Student: The target is a DUF296 domain-containing protein from Bacteroidota.

Target sequence: MLSTVGEVKNYVIIFAKGDEAVSGMTEFAQKYNVKSGHYQAIGDALHIELGWFDYKRKEFLVIDVDSSEVTSFTGDLVWYKNKPVAHTHMTTSLRDGSVKGGHLLQLIVGPTLEVFVTVEPTPLYKKLDEEFNAGLIDPDLKK

Starting minibinder: GKSFFDFRRRVLIVEFPPELAAELRELIRSLRREGASFREMLEGLEQFERDHGVDLLIEFWRR

Structure prediction before any mutation:
């Protein structure tokens, strides 16, 4: 039984004020050659763009959020069209305690965001799904 | 040199043993709660290494 063909690696990424987290995650994946990873985070944001995917229009409806506290932040790193893609869903709390959430399009960090990443040894890849006009993980793809 | 100026925008990347994940998370959250500077964060991680007898793989990444 090959239970340890590769080794899981664990990282924490600490983003500072002004960093953009989505591009930061894909840059991390490129630099560390991460072909399959998943992550969670907590922190703070100066600005967030969230998307809600409209399946009829096959496009995101964008929600902008100002300064807020990131209360959940989970996602994965896989490769699509030979580039790393960070796919994150999150929630964030506003000053009045209300919560907004969705698909993360952009997050400007401030003062910090801490992302704990687990890197899996088995690569995962995405394929365009025509019905949803979205890249979906296909476990049968080898590249 | 101008490398010091660029130093302010660093991303800190730490590879750690999985059995220490909960303790490392608590350290980082505590330092963040106290308003730790980047230097204080690094000092905290170095103390964590001493306290647990481990070598964390700490890298700085300029953006």
């Amino acid at each position: 039984m090959l239970s340890t063909v590769g080794e899981v690696k664990n990282y924490v990424i600490i983003f500072a004020k002004g960093d953009e987290a989505v591009s930061g995650m894909t840059e991390f994946a490129q630099k560390y050659n991460v072909k399959s990873g998943h992550y969670q985070a907590i922190g703070d944001a100066l600005h967030i763009e969230l998307g809600w995917f409209d399946y009829k229009r096959k496009e995101f409806l964008v929600i902008d959020v100002d300064s807020s506290e990131v209360t959940s932040f989970t996602g994965d790193l896989v490769w699509y069209k030979n580039k790393p893609v960070a796919h994150t869903h999150m929630t964030t709390s506003l000053r009045d305690g209300s919560v907004k959430g969705g698909h993360l399009l952009q997050l400007i960090v401030g003062p910090t965001l801490e992302v704990f990443v687990t890197v899996e040894p088995t690569p995962l890849y995405k394929k365009l799904d025509e019905e949803f006009n979205a890249g979906l993980i296909d476990p049968d793809l080898k590249k | 040199g101008k490398s010091f100026f660029d130093f302010r925008r660093r991303v800190l990347i730490v590879e750690f043993p999985p059995e220490l994940a909960a303790e490392l998370r608590e350290l980082i959250r505590s330092l963040r709660r106290e308003g730790a500077s980047f230097r204080e964060m690094l000092e905290g991680l170095e103390q964590f290494e001493r306290d647990h007898g481990v070598d964390l793989l700490i890298e700085f990444w300029r953006r």

All structures and binding effects here are computed and would need experiments to confirm them.

What does the mutation F7Y do to the binder?

Tutor: The candidate scores about level with the starting design, which remains the reference. Tyrosine adds a hydroxyl to this loop's aromatic ring, but the model cannot place either version reliably on the target.

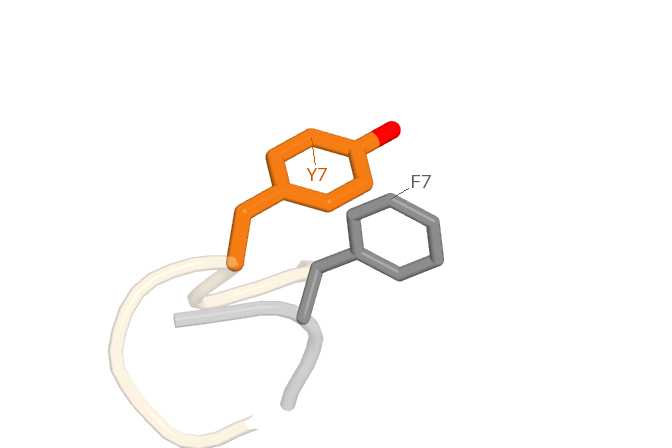
F7Y in close-up, with no target residue near enough to draw; throughout the close-ups, the old side chain is gray, the new one orange and target residues blue. In every panel, a dashed line is a polar contact in that particular model; the description keeps to bonds found in a majority of the models.

Student: What about R10N, in the binder's first strand?

Tutor: Predicted binding is essentially unchanged, so we keep the reference. Swapping a long, positive side chain for a short, neutral one leaves the binding position just as uncertain.

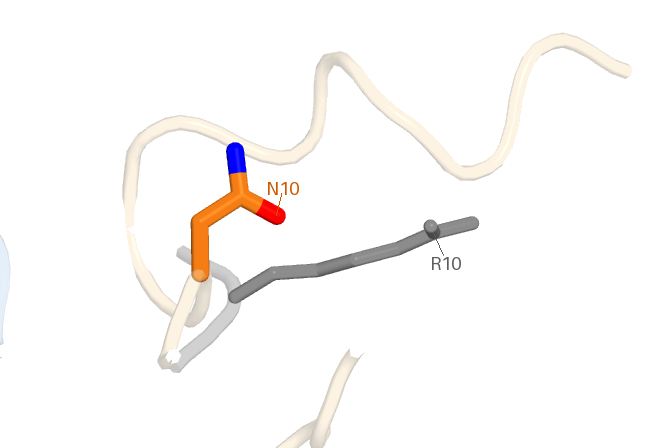
R10N, with no target residue close enough to show.

Student: And F5D, in the loop before that strand?

Tutor: This candidate is more likely to bind, by the model, and becomes the reference. The binder now takes up a definite position, although its Asp5 makes no lasting contact with the target. Replacing an exposed greasy ring with a carboxylate may discourage competing arrangements, but the contacts don't explain the gain.

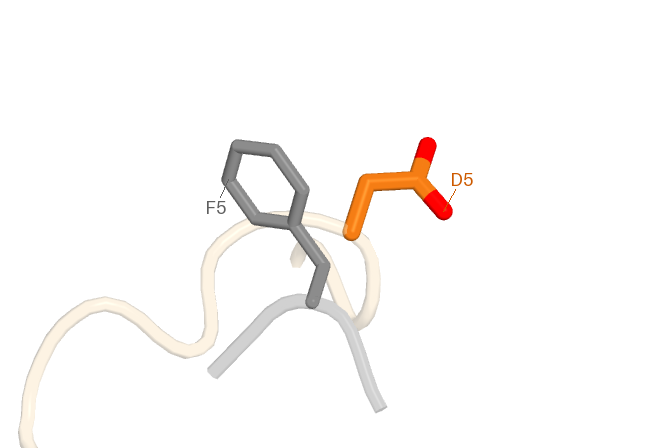
F5D, with the old binder overlaid on the new pose and no target residue within drawing range.

Student: What happens with R10N, L12Y, F16Y and L45F together?

Tutor: They are predicted to strengthen binding, and all four are carried forward. Binder positions 12 and 16 keep their backbone hydrogen bonds to target Ile14 and Asn10, pairing strand with strand. Binder Tyr16 lies against target Asn10, Tyr11 and Phe116, as the phenylalanine did, and also reaches Val12. Binder Asn10 grazes only target Ile14, where the arginine also brushed Phe15, Ala16 and Asp19. Binder Phe45, like the leucine before it, just meets Ile14.

Elsewhere, binder Arg32 and Arg63 gain hydrogen bonds to the backbone of target Phe15 and Glu20, respectively. Arg32 gives up its contact with target Gly43 and its salt bridge to Asp44, and binder Ile28 leaves target Phe116. No single mutation can take the credit.

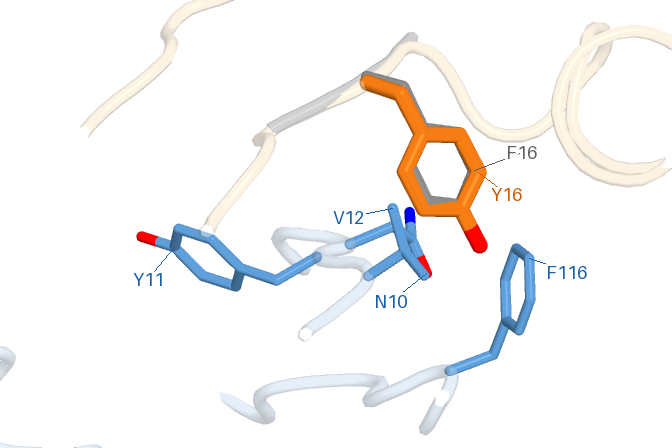
F16Y beside target Asn10, Tyr11, Val12 and Phe116.

Student: How does R29I, in the first helix, compare?

Tutor: It scores below the reference and is dropped. Binder Arg29 had no persistent partner on the target, whereas the isoleucine rests against target Ile42, and binder Trp61 picks up target Tyr32. Those added contacts don't account for the loss. Perhaps the helix suffers from a beta-branched residue, which generally suits helices less than arginine does.

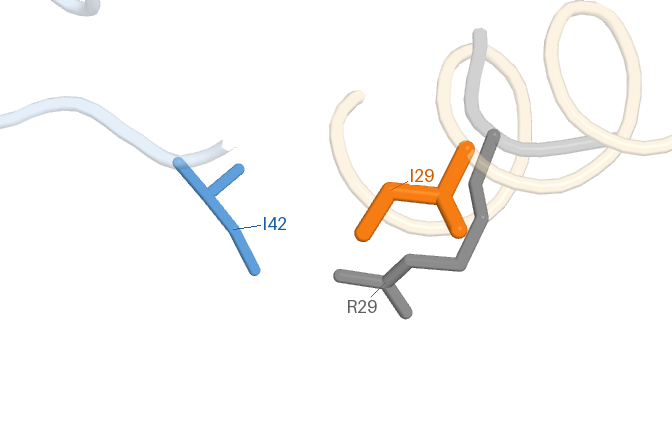
R29I next to target Ile42.

Student: And F45M, in the second helix?

Tutor: The candidate is far less likely to bind, by the model, and is set aside. Binder Phe45 only brushes target Ile14, yet with methionine there is no dependable placement at all. The ring may brace the binder's own core. Leucine did allow a pose earlier, so the trouble could be methionine's flexibility more than the loss of an aromatic.

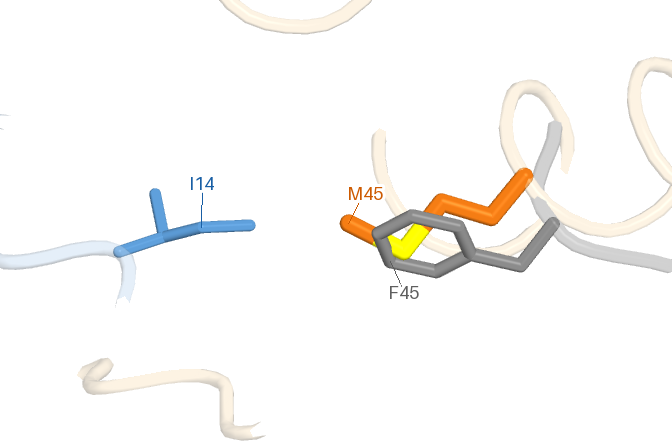
F45M near target Ile14.

Student: What does P18E do?

Tutor: It is predicted to weaken binding sharply, so proline stays. Binder Pro18 makes only glancing contact with target Asn10, but the glutamate version has no settled pose. Proline restricts the backbone, and here it plausibly shapes the loop leading out of the pairing strand.

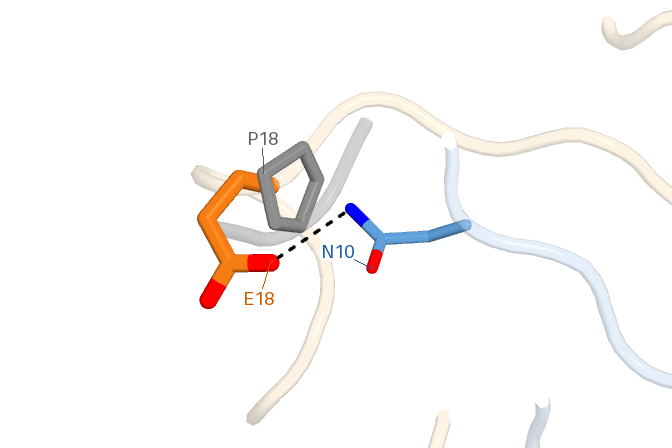
P18E alongside target Asn10.

Student: Suppose we combine R25V and W61H?

Tutor: That candidate is far inferior by the score, and neither mutation is kept. In the reference, binder Arg25 leans on target Phe116, while binder Trp61, in the second strand, covers Glu27, Phe28 and Lys31 on a target helix. Both replacements are smaller and could leave those surfaces uncovered. The model no longer finds a reliable complex, and either mutation might be responsible.

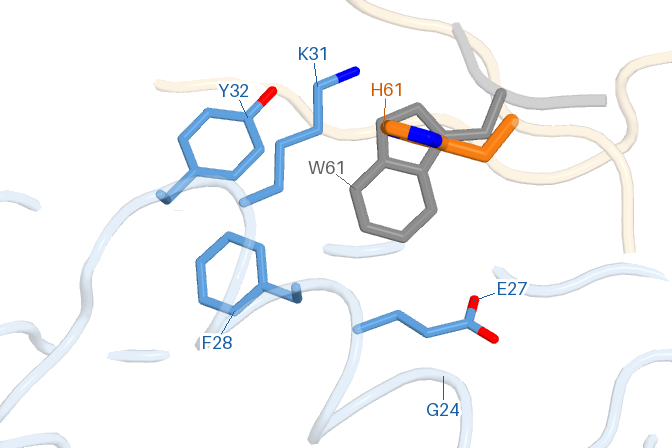
W61H with target Gly24, Glu27, Phe28, Lys31 and Tyr32.

Student: What about F4L, Y16M, R32L and M41I as a set?

Tutor: The set scores far below the reference and is discarded, with no trustworthy pose left. Binder Phe4 had no regular target contact, and Met41 just skimmed target Ile14. Binder Tyr16, however, offered a broad ring to target Asn10, Tyr11, Val12 and Phe116. Binder Arg32 hydrogen-bonded to target Thr112 and the Phe15 backbone, which a leucine side chain cannot do. Those two are reasonable suspects, though their effects can't be separated from the rest.

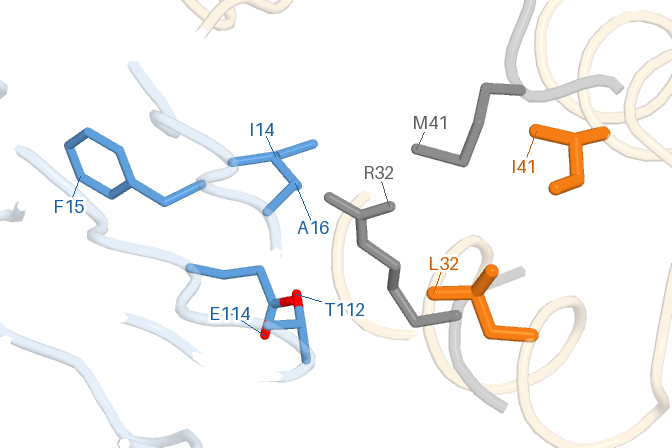
R32L and M41I, with the variant overlaid on the earlier design's pose, near target Ile14, Phe15, Ala16, Thr112 and Glu114.

Student: How does R63K, at the binder's C-terminus, fare?

Tutor: It scores about the same, and the reference stands. Binder Arg63 forms a salt bridge with target Glu27 and hydrogen bonds to Ser23 and the Glu20 backbone. Lysine keeps the charge but holds none of these steadily, which suggests that they contribute little.

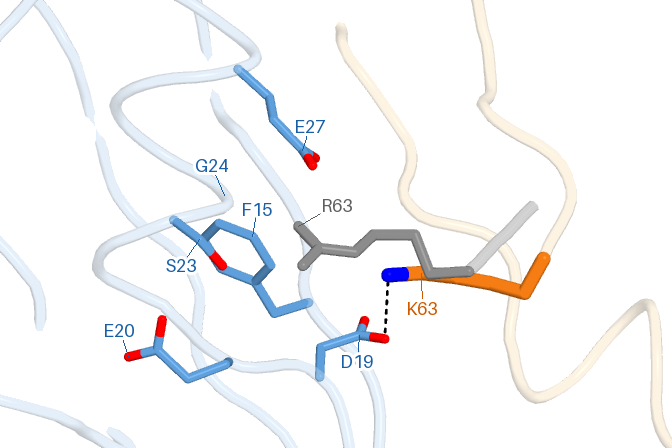
R63K among target Phe15, Asp19, Glu20, Ser23, Gly24 and Glu27.

Student: And R63Q?

Tutor: By the model it is about as likely to bind as the reference, so arginine stays. Glutamine's amide preserves the hydrogen bonds to target Ser23 and the Glu20 backbone, and it nestles against Asp19 and Glu20, but the salt bridge is gone. This terminal position apparently tolerates several polar side chains, charged or neutral.

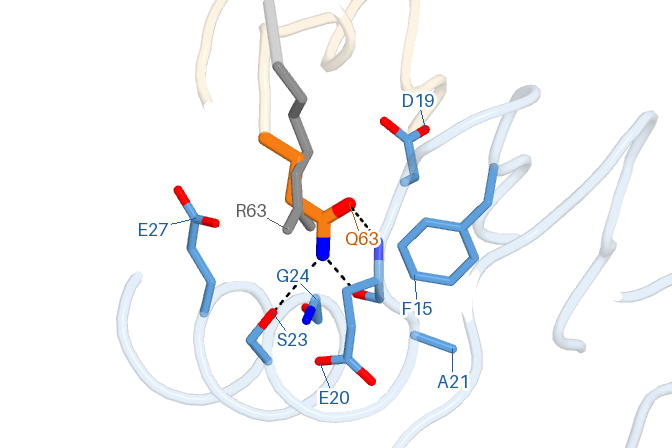
R63Q with target Asp19, Glu20, Ser23, Glu27 and their neighbors.

Student: What comes of pairing G1S with F7Y?

Tutor: The pair is superior by the score and gives us a new reference. Neither binder position touches the target consistently, before or after, so the contacts offer no explanation. F7Y alone made no difference in the starting design, but that was another background, and we cannot assign this gain to either mutation.

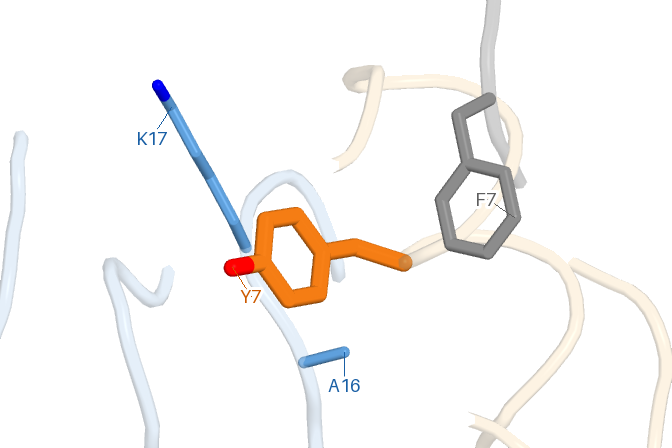
F7Y near target Ala16 and Lys17, with the old binder overlaid on the new pose.

Student: What about R8F, in the same loop?

Tutor: It is predicted to weaken binding and is not adopted. Neither arginine nor phenylalanine at binder position 8 has a stable target contact. My inference is that an exposed position is better served by a charged side chain than by a hydrophobic ring with nothing to cover.

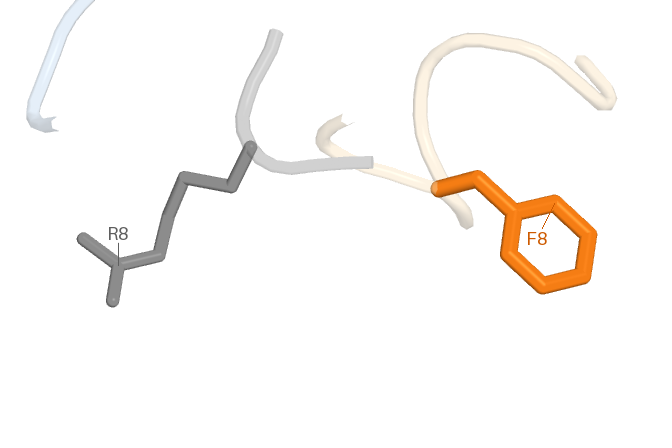
R8F, with the old binder overlaid on the new pose and no target residue close enough to draw.

Student: And the combination of I13T, L24Q, R32K and W61Y?

Tutor: It is much less likely to bind, by the model, so the reference is unchanged. Binder Ile13 sat in a hydrophobic patch formed by target Tyr11, Ile13, Phe28 and Tyr32, and binder Trp61 lay across target Glu27, Phe28, Lys31 and Tyr32. Binder Leu24 grazed target Val12, while binder Arg32 bonded to target Thr112 and the Phe15 backbone.

The candidate has no convincing placement. Threonine and glutamine bring polarity to greasy positions, tyrosine covers less than tryptophan, and lysine has fewer hydrogen-bond donors than arginine. Any of these could contribute.

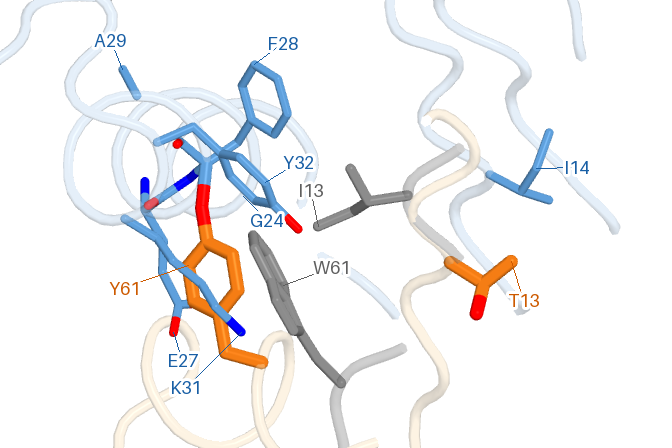
W61Y and I13T with target Ile14, Glu27, Phe28, Lys31, Tyr32 and nearby residues.

Student: How does P18E behave now that the reference carries Ser1 and Tyr7?

Tutor: It again scores far below the reference, and proline is retained. As before, a light touch on target Asn10 gives way to an uncertain pose. Seeing this in both backgrounds supports a structural role for binder Pro18, though glutamate itself might also be unwelcome there.

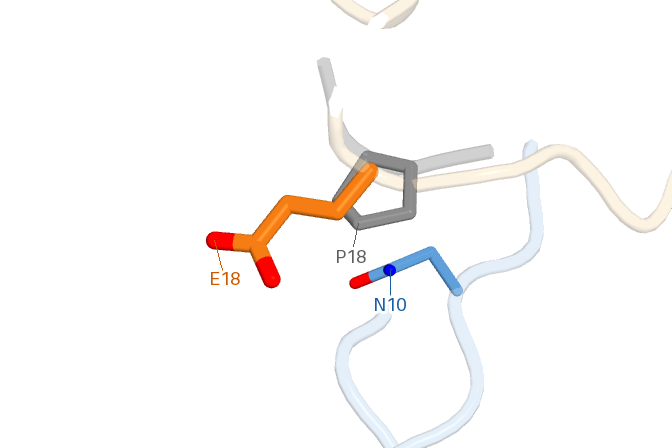
P18E close to target Asn10.

Student: What does Y12L, restoring the starting residue, do?

Tutor: It is predicted to strengthen binding greatly, and this candidate becomes the reference. Binder Leu12 keeps the backbone hydrogen bond to target Ile14 but loses tyrosine's side-chain contact with it, and binder Ile28 also parts from Ile14. Meanwhile, binder Phe4 comes to rest on target Thr26, Glu27 and Gln30.

The smaller side chain may let the binder settle differently, bringing its loop onto the target helix. It also suggests that the earlier group of four mutations helped despite L12Y.

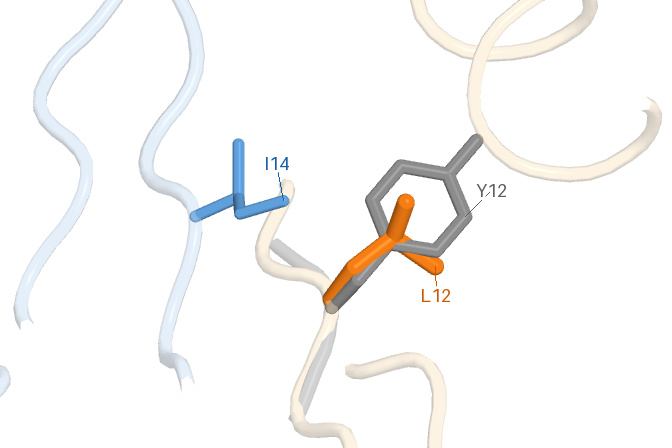
Y12L beside target Ile14.

Student: And F4A?

Tutor: That candidate is inferior by the score, so phenylalanine stays. The ring of binder Phe4 spans target Thr26, Glu27 and Gln30, while alanine's methyl only skims Ser23. The loss probably reflects the helix surface left bare, since even polar residues offer carbon atoms for a ring to lie against.

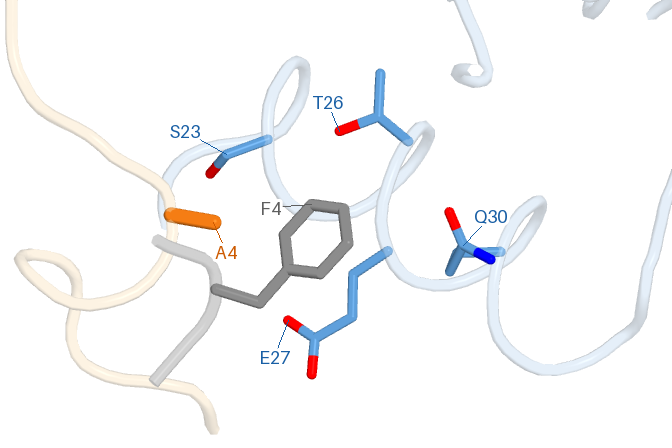
F4A with target Ser23, Thr26, Glu27 and Gln30.

Student: Which design comes out best overall?

Tutor: The reference obtained with Y12L. It carries G1S, F5D, F7Y, R10N, F16Y and L45F relative to the start, scores far above it, and has a confidently predicted interface.

Final sequence: SKSFDDYRRNVLIVEYPPELAAELRELIRSLRREGASFREMLEGFEQFERDHGVDLLIEFWRR

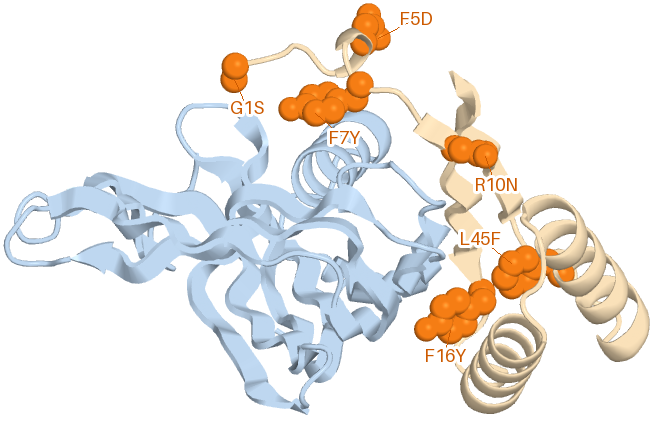
The whole final complex, with the target pale blue, the binder pale orange and side chains that differ from the start as orange spheres.

Student: So what does this target want from a binder?

Tutor: The predictions favor a strand that pairs with the target's own: binder Asn10, Leu12, Val14 and Tyr16 make backbone hydrogen bonds to target Ala16, Ile14, Val12 and Asn10, respectively. Position 12 does much better with leucine than with tyrosine.

Hydrophobic side chains surround that pairing. Binder Ile13 and the large Trp61 cover target Phe28 and Tyr32, and binder Tyr16 and Ile28 meet target Phe116. Binder Phe38, Met41 and Phe45 gather around target Ile14, while binder Phe4 supplies a ring for the target helix. At the edges, binder Arg9 and Arg32 form salt bridges with target Glu27 and Asp44, and position 63 accepts several polar residues. Of the contacts in these two groups, only those at 4, 45 and 63 are probed by single mutations, so the other preferences are less certain.

The predictions argue against glutamate in place of Pro18, methionine at 45, isoleucine at 29, alanine at 4, and phenylalanine at the loop positions 5 and 8. They also caution against adding contacts for their own sake, because side chains that seem to shape the binder can matter as much as those lying on the target.